# Tuning a minibinder against an Asgard JAB1/MPN/MOV34 protein

The target is a JAB1/MPN/MOV34 metalloenzyme domain-containing protein from the Asgard group, possibly just one domain of it.

Target sequence: MGKIKELRIKQSDVDKLLDWVDENAPIEACALLIGTIKRNIAYVDEVVLTPNVKPSSAEFKIDEELLGKIYLDAIENNKTVVGIFHSHPIGSYPSSIDIAYMEYNSHAVWLIRGHPRTEPMRGYQWVADEIVEVKLTITS

Starting minibinder, 63 residues: MVLPFQSRAEQRAFFRVLLRRYPGLPPNEETRSPDALAEYLERRGASEAVREAAREVFRRLSR

Computed backbone of the complex, before any changes:
């Protein structure tokens, strides 16, 4: 899986994610980012808000059938899941649980929102046994 | 395309979603191999990308 240099996401989609975090807090919120990858840049076209079926402040899980439906819908529209979003109560760096899961999901950028007032949203990817930060560009 | 379906539960769920989206008779022959599944999906109008994804999930379930 190639290194993604940058993830581009519209401010309106970021606002959707932040509202979703607020709606779910203190439970981890999760969502899938649908779009395309061109020249190692991930372009987010759509945010799909997903319920966390393992409600906790330490992990998240998306229902397996919903996950399958979202992927199939994306493939049918010549797109893919370019990102996996979730929130943390503190910190935007991947937890040890996230890291274990990231190794098997190296195709996508992991977009993580820490505490909303003190920490920026950050993106990460598993590349060649390392966690690499992905440049995040918020567009109009 | 790299698919994230790591668990058996995720793989089985995708397979169920796929056959629900592209319905037909329960296909003993079409589930015999990845190629048979892809041919079934082609007859149901699935795109090449969908057929490739189906092949990969079938291979994972068969291991």
């Amino acid at each position: 899986m190639g290194k993604i240099k940058e993830l581009r996401i519209k401010q309106s989609d970021v606002d959707k994610l932040l509202d979703w975090v607020d709606e779910n807090a203190p439970i981890e919120a999760c969502a899938l980012l649908i779009g395309t990858i061109k020249r190692n840049i991930a372009y987010v076209d759509e945010v799909v808000l997903t319920p966390n079926v393992k409600p906790s402040s330490a992990e998240f899980k998306i229902d397996e059938e919903l996950l399958g439906k979202i992927y199939l819908d994306a493939i049918e529209n010549n797109k893919t899941v370019v990102g996996i979003f979730h929130s943390h109560p503190i910190g935007s760096y991947p937890s040890s649980i996230d890291i274990a899961y990231m190794e098997y999901n190296s195709h996508a950028v992991w977009l993580i929102r820490g505490h909303p007032r003190t920490e920026p949203m950050r993106g990460y990817q598993w590349v060649a046994d390392e966690i690499v930060e992905v440049k995040l560009t918020i567009t109009s | 395309m790299v698919l994230p379906f790591q668990s058996r539960a995720e793989q089985r769920a995708f397979f169920r979603v796929l056959l629900r989206r592209y319905p037909g008779l329960p296909p003993n022959e079409e589930t015999r191999s990845p190629d048979a599944l892809a041919e079934y999906l082609e007859r149901r109008g699935a795109s090449e990308a969908v057929r490739e994804a189906a092949r990969e999930v079938f291979r994972r379930l068969s291991r």

The binder lays its first helix along the target helix spanning E64 to E76. Binder F14, V17 and L18 cover the stretch around target G68 and L72, while binder R16, R20 and R21 pair with acidic side chains. The binder's N-terminal loop reaches toward target Y71, Y104 and H107.

Every structure here is computed, and every effect on binding is judged from those models, with nothing measured. Each candidate is built on the best design so far, the incumbent, and compared with it. Mutations always refer to the binder.

## 1. R8K

Q: Does R8K favour or disfavour binding?

A: Neither, by prediction. Position 8 sits in the first helix, where neither arginine nor lysine makes a steady target contact in these models. The swap also preserves the positive charge, so the starting design remains the incumbent.

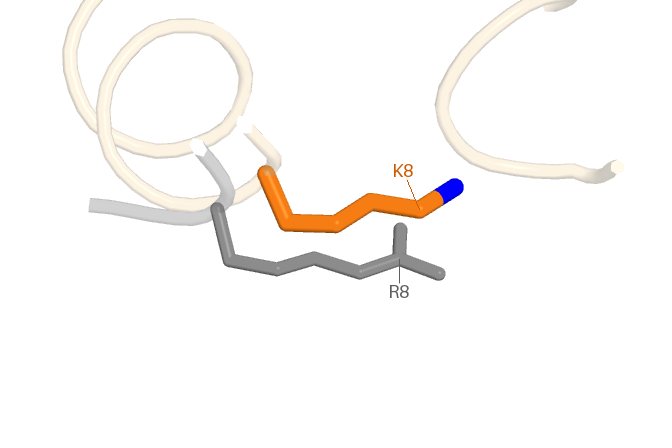
Binder position 8 in R8K, with the old side chain gray and the new one orange; target residues, blue in these close-ups, are too distant to appear. These views use one predicted model apiece and draw its polar contacts as dashes; a bond that most other predictions lack is treated as absent in the text.

## 2. R16H

Q: Where does R16H land relative to the incumbent?

A: On par in the prediction, so it is not kept. Histidine, shorter and mostly uncharged, gives up the first-helix salt bridge from R16 to target E65. That pairing seems dispensable, perhaps because binder R20 also engages E65.

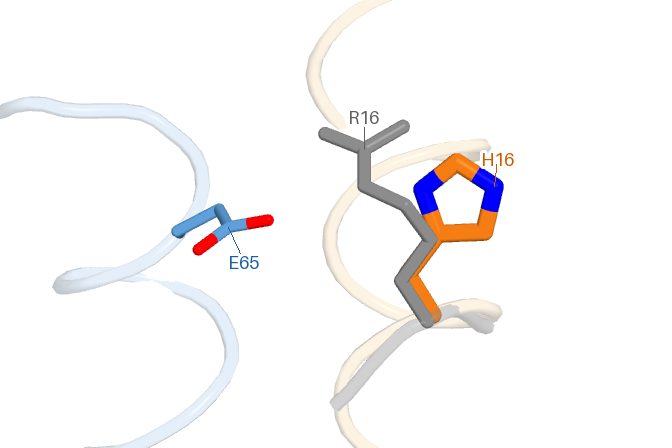
R16H beside target E65.

## 3. V2Y/R8K

Q: Say we engineer V2Y/R8K into the binder. Gain, loss or no real change?

A: A predicted gain, and both mutations carry forward. In the N-terminal loop, V2 lies against target M1 and H107, whereas Y2 keeps only H107. K8 still has no steady partner.

Since R8K alone is neutral, the tyrosine is the likelier contributor. Its ring may suit the histidine better, though the contacts alone do not explain the gain.

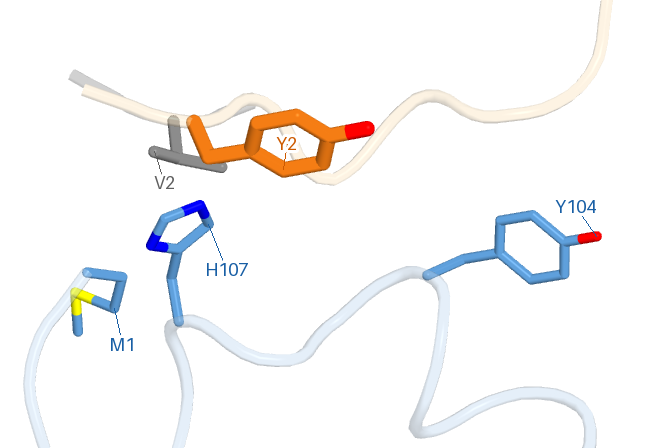
V2Y with target M1, Y104 and H107.

## 4. F14L/R21H

Q: Is the binder improved by F14L/R21H?

A: It appears not; predicted binding worsens sharply, and no reliable bound arrangement emerges. In the incumbent, F14 covers target G68, Y71 and L72. Glycine leaves room on a helix surface that a broad ring can fill.

R21, at the end of the first helix, rests on target L72 and E76 and forms salt bridges with D73 and E76, despite the like charge of K69 nearby. The candidate sacrifices both ring and charge, and their effects cannot be separated.

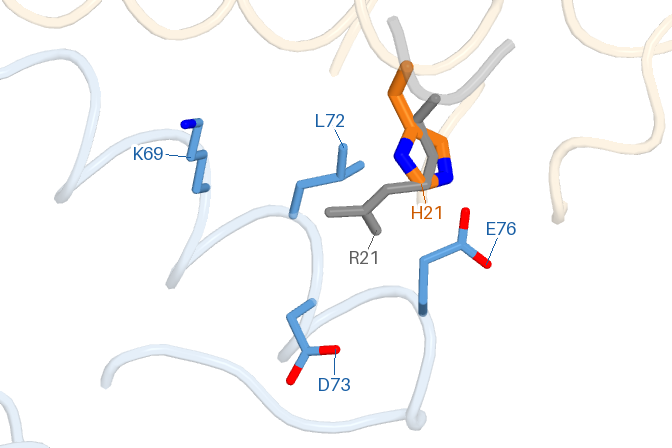
R21H among target K69, L72, D73 and E76.

## 5. L18A/R21Y

Q: Should we expect L18A/R21Y to keep, gain or lose binding?

A: It is likely to lose a great deal. The model cannot place this candidate with confidence, so there are no new contacts to read. Alanine trims the first-helix leucine that meets target L72, and tyrosine cannot reproduce R21's salt bridges to target D73 and E76. Either could matter.

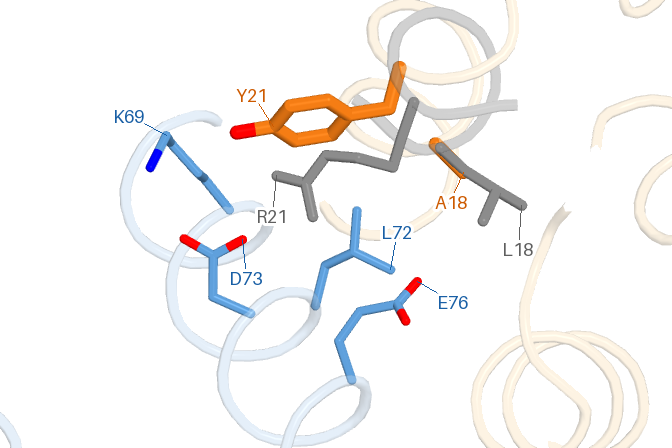
L18A/R21Y with target K69, L72, D73 and E76.

## 6. L18A

Q: Is L18A alone expected to increase affinity?

A: No; a decrease is expected. Alanine only grazes target L72, and neighbouring binder V17 loses its contact with target G68. Leucine's reach probably helps seat this part of the helix. The loss is milder than with L18A/R21Y, suggesting that R21Y adds harm of its own.

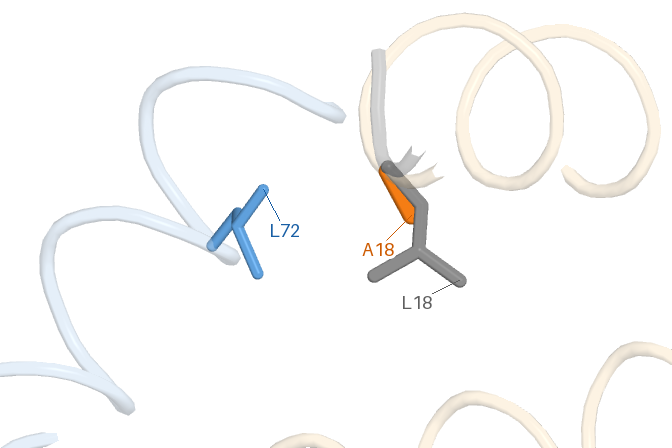
L18A opposite target L72.

## 7. Y2F/R21H

Q: Does Y2F/R21H help or hinder binding?

A: It is predicted to hinder it badly. F2 keeps target H107, adds I37 and makes a backbone hydrogen bond to Y71. H21 still lies on target L72 and E76 and hydrogen-bonds to E76, but the salt bridges are gone. Elsewhere, binder P4 gains target L67, and binder V17 gains L72.

The extra contacts do not rescue the candidate. Lost charge pairing is a plausible cause, although Y2F is not tested separately.

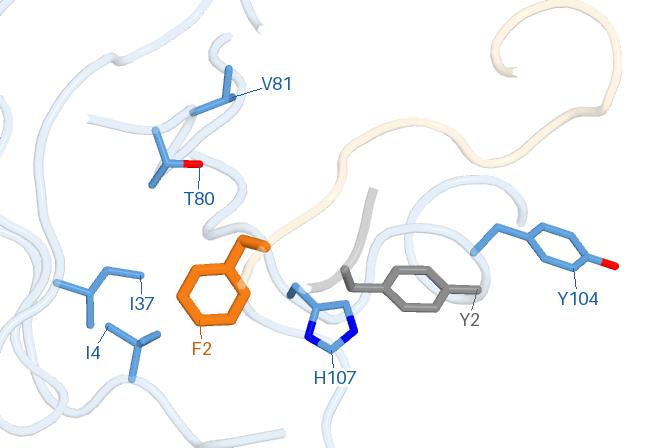
Y2F near target I4, I37, T80, V81 and H107.

## 8. Q6R

Q: How does Q6R place against the incumbent?

A: Above it in predicted binding, making it the new incumbent. Q6, in the N-terminal loop, sits against target Y104 and hydrogen-bonds to its backbone. R6 instead lies against target F60, Y101 and W110. Arginine's long chain and flat, charged tip suit aromatic surroundings, which may explain the gain.

Other contacts adjust too: binder Y2 picks up target I37, and binder P4 gains L67 and V81. Binder F5 leaves target G68, while binder R21 stops packing against E76 but keeps the salt bridge.

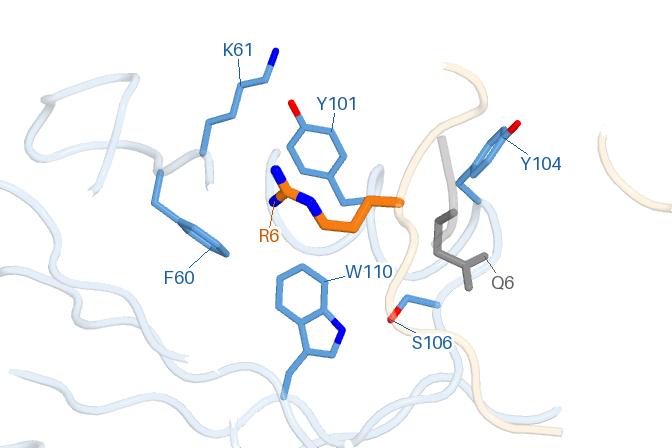
Q6R with target F60, Y101, Y104 and W110.

## 9. E10Q/A13F

Q: Suppose we introduce E10Q/A13F. Does binding rise, fall or hold?

A: It falls steeply in the prediction, which yields no trustworthy complex. Both positions are in the first helix, with E10 against target E64 and L67, and A13 against E64 and E65. Phenylalanine may not fit where alanine does, but the simultaneous loss of E10's charge leaves the cause open.

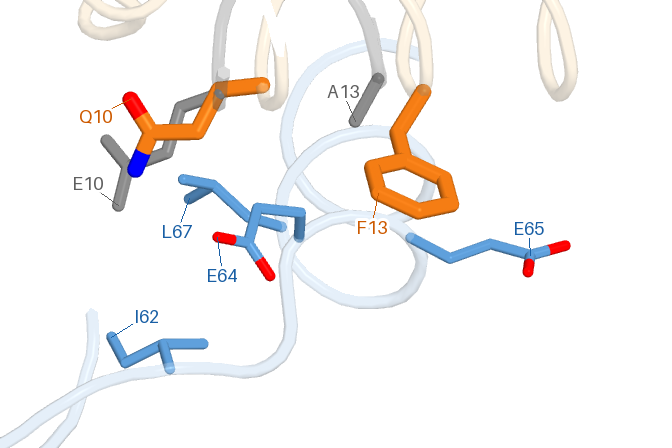
E10Q/A13F with target I62, E64, E65 and L67.

## 10. L3Y/E10L

Q: Does L3Y/E10L make a better binder?

A: Apparently not; modelled binding worsens. L3, in the loop, touches target Y71, whereas Y3 finds no steady partner. L10 retains glutamate's contacts with target E64 and L67.

Binder R6 gains target Y104, but binder Y2 loses I37, and binder P4 loses L67 and V81. The loop seems less well seated, though either mutation could be responsible.

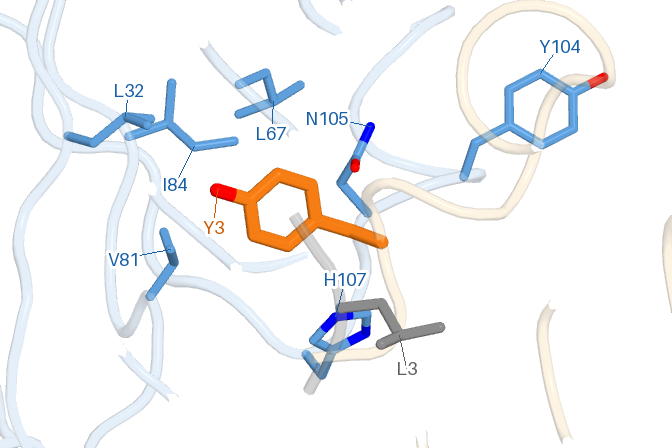
L3Y near target L67, V81, I84 and H107.

## 11. P4N

Q: Is P4N likely to keep, gain or lose binding?

A: Likely to lose it. Proline nestles against target L67, Y71 and V81. Asparagine instead meets target H107 and A108, hydrogen-bonding to A108's backbone and, through its own backbone, to Y71. Binder Y2 and F14 gain contacts with target T80 and I75, respectively, while binder A13 loses E65 and binder A53 loses Y71.

The new hydrogen bonds apparently cannot replace a rigid, nonpolar ring on this hydrophobic patch.

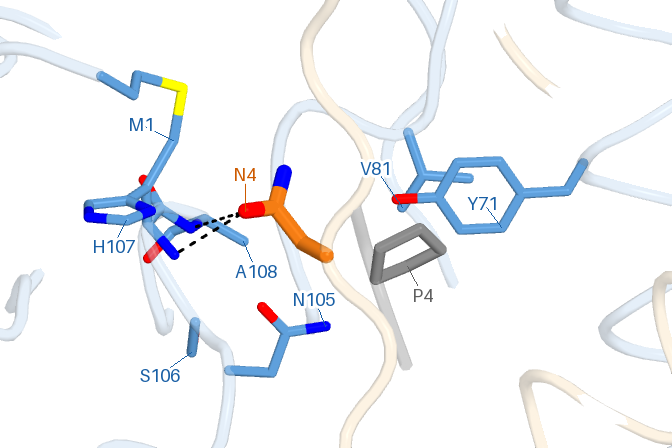
P4N with target Y71, V81, H107 and A108.

## 12. K8Y/R21I

Q: Should K8Y/R21I raise affinity?

A: No; a large decrease is expected, with no dependable docking to inspect. In the present incumbent, K8 hydrogen-bonds to target Y104 through its backbone, which tyrosine could in principle also do. Isoleucine, however, cannot form R21's salt bridges with target D73 and E76. That makes R21I the stronger suspect without ruling out K8Y.

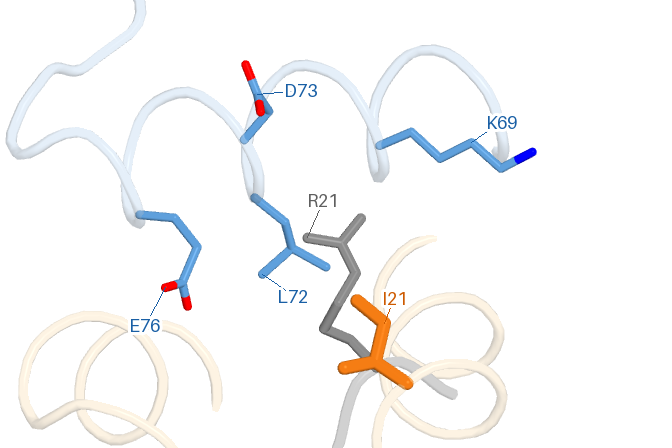
R21I among target K69, L72, D73 and E76.

## 13. E10Y/R16Q

Q: What does E10Y/R16Q do to binding?

A: It strongly disfavours it, by prediction. Y10 keeps target E64 and L67 and adds a hydrogen bond to the backbone of I62, while Q16 drops the salt bridge to E65. The binder shifts, and its Y2, P4 and R6 lose target I37, V81 and F60, respectively.

Because R16H is tolerated in the starting design, tyrosine's bulk may be the problem, but neither mutation is isolated here.

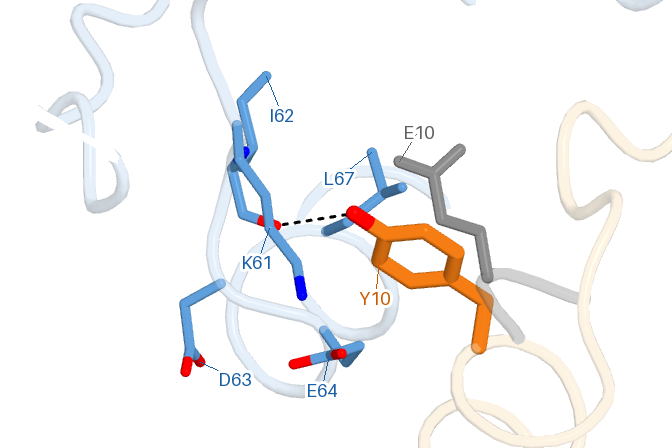
E10Y with target I62, E64 and L67.

## 14. Q11L

Q: Does Q11L land above, below or level with the incumbent?

A: Level in the prediction, so the incumbent stays. Q11, in the first helix, only brushes target Y104. Leucine packs against that residue, but binder K8 loses its backbone hydrogen bond to it. The two changes may cancel out.

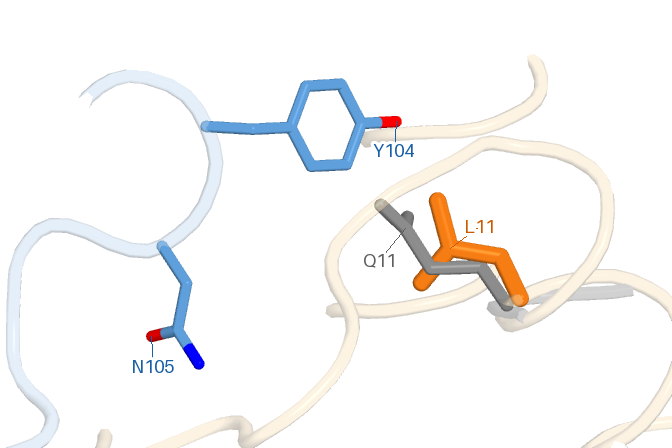
Q11L beside target Y104 and N105.

## 15. A13N/Y22H

Q: Say we build A13N/Y22H. Gain, loss or no real change?

A: A large predicted loss, with no convincing placement on the target. Asparagine puts a larger, less helix-friendly residue against target E64 and E65. Just past the first helix, histidine may be too short to preserve Y22's hydrogen bond to target E76. Neither can be singled out.

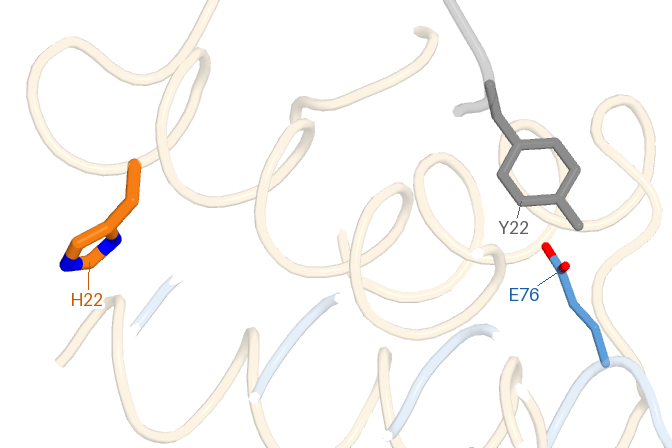
Y22H beside target E76, with the variant laid onto the earlier design's pose.

## 16. Y2R/R60L

Q: Is Y2R/R60L an improvement?

A: It appears not; predicted binding is about the same, and the incumbent stays. In this incumbent, Y2 hydrogen-bonds to the backbone of target G2 and lies against I4, I37 and H107. R2 keeps the G2, I4 and I37 contacts and trades packing on H107 for a hydrogen bond to its backbone.

In the third helix, binder R60 only skims target N105 and H107, and leucine makes no steady contact. Arginine thus seems a workable substitute at position 2.

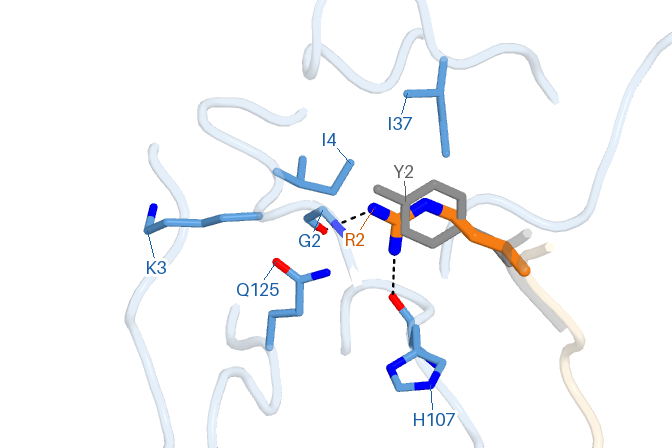
Y2R with target G2, I4, I37 and H107.

## What this target wants

The best design carries V2Y/Q6R/R8K. It is predicted to bind better than the start, with a confidently modelled interface.

Final sequence: MYLPFRSKAEQRAFFRVLLRRYPGLPPNEETRSPDALAEYLERRGASEAVREAAREVFRRLSR

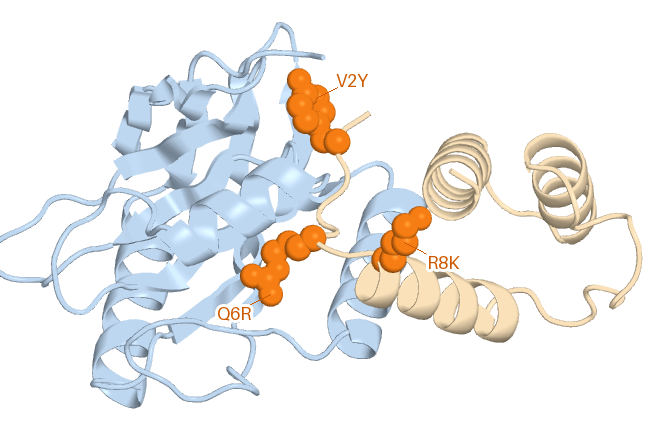
The final complex, with the target pale blue, the binder pale orange and the side chains changed from the start shown as orange spheres.

In the binder's N-terminal loop, the predictions favour a large side chain at position 2, tyrosine or apparently arginine, reaching target I4, I37 and H107. They favour proline at 4 against target L67, Y71 and V81, and arginine at 6 among F60, Y101 and W110. Binder L3 and F5 complete the cover over target Y71.

Along the first helix, they favour a hydrophobic face over target G68 and L72, built from F14, V17 and L18, with the direct evidence at L18. Beyond it, R21 pairs with target D73 and E76, and Y22 hydrogen-bonds to E76. Every candidate replacing R21 fares far worse, though each carries a second mutation. The same caveat applies to keeping E10 and a small residue at 13. Binder positions 8, 11, 16 and 60 tolerate at least one substitution.

The models argue against shrinking L18, replacing P4 with asparagine, removing the charge at 21, or adding bulk beside target E64. They also caution against trading existing packing or salt bridges for new hydrogen bonds, which repeatedly appear in candidates predicted to bind worse.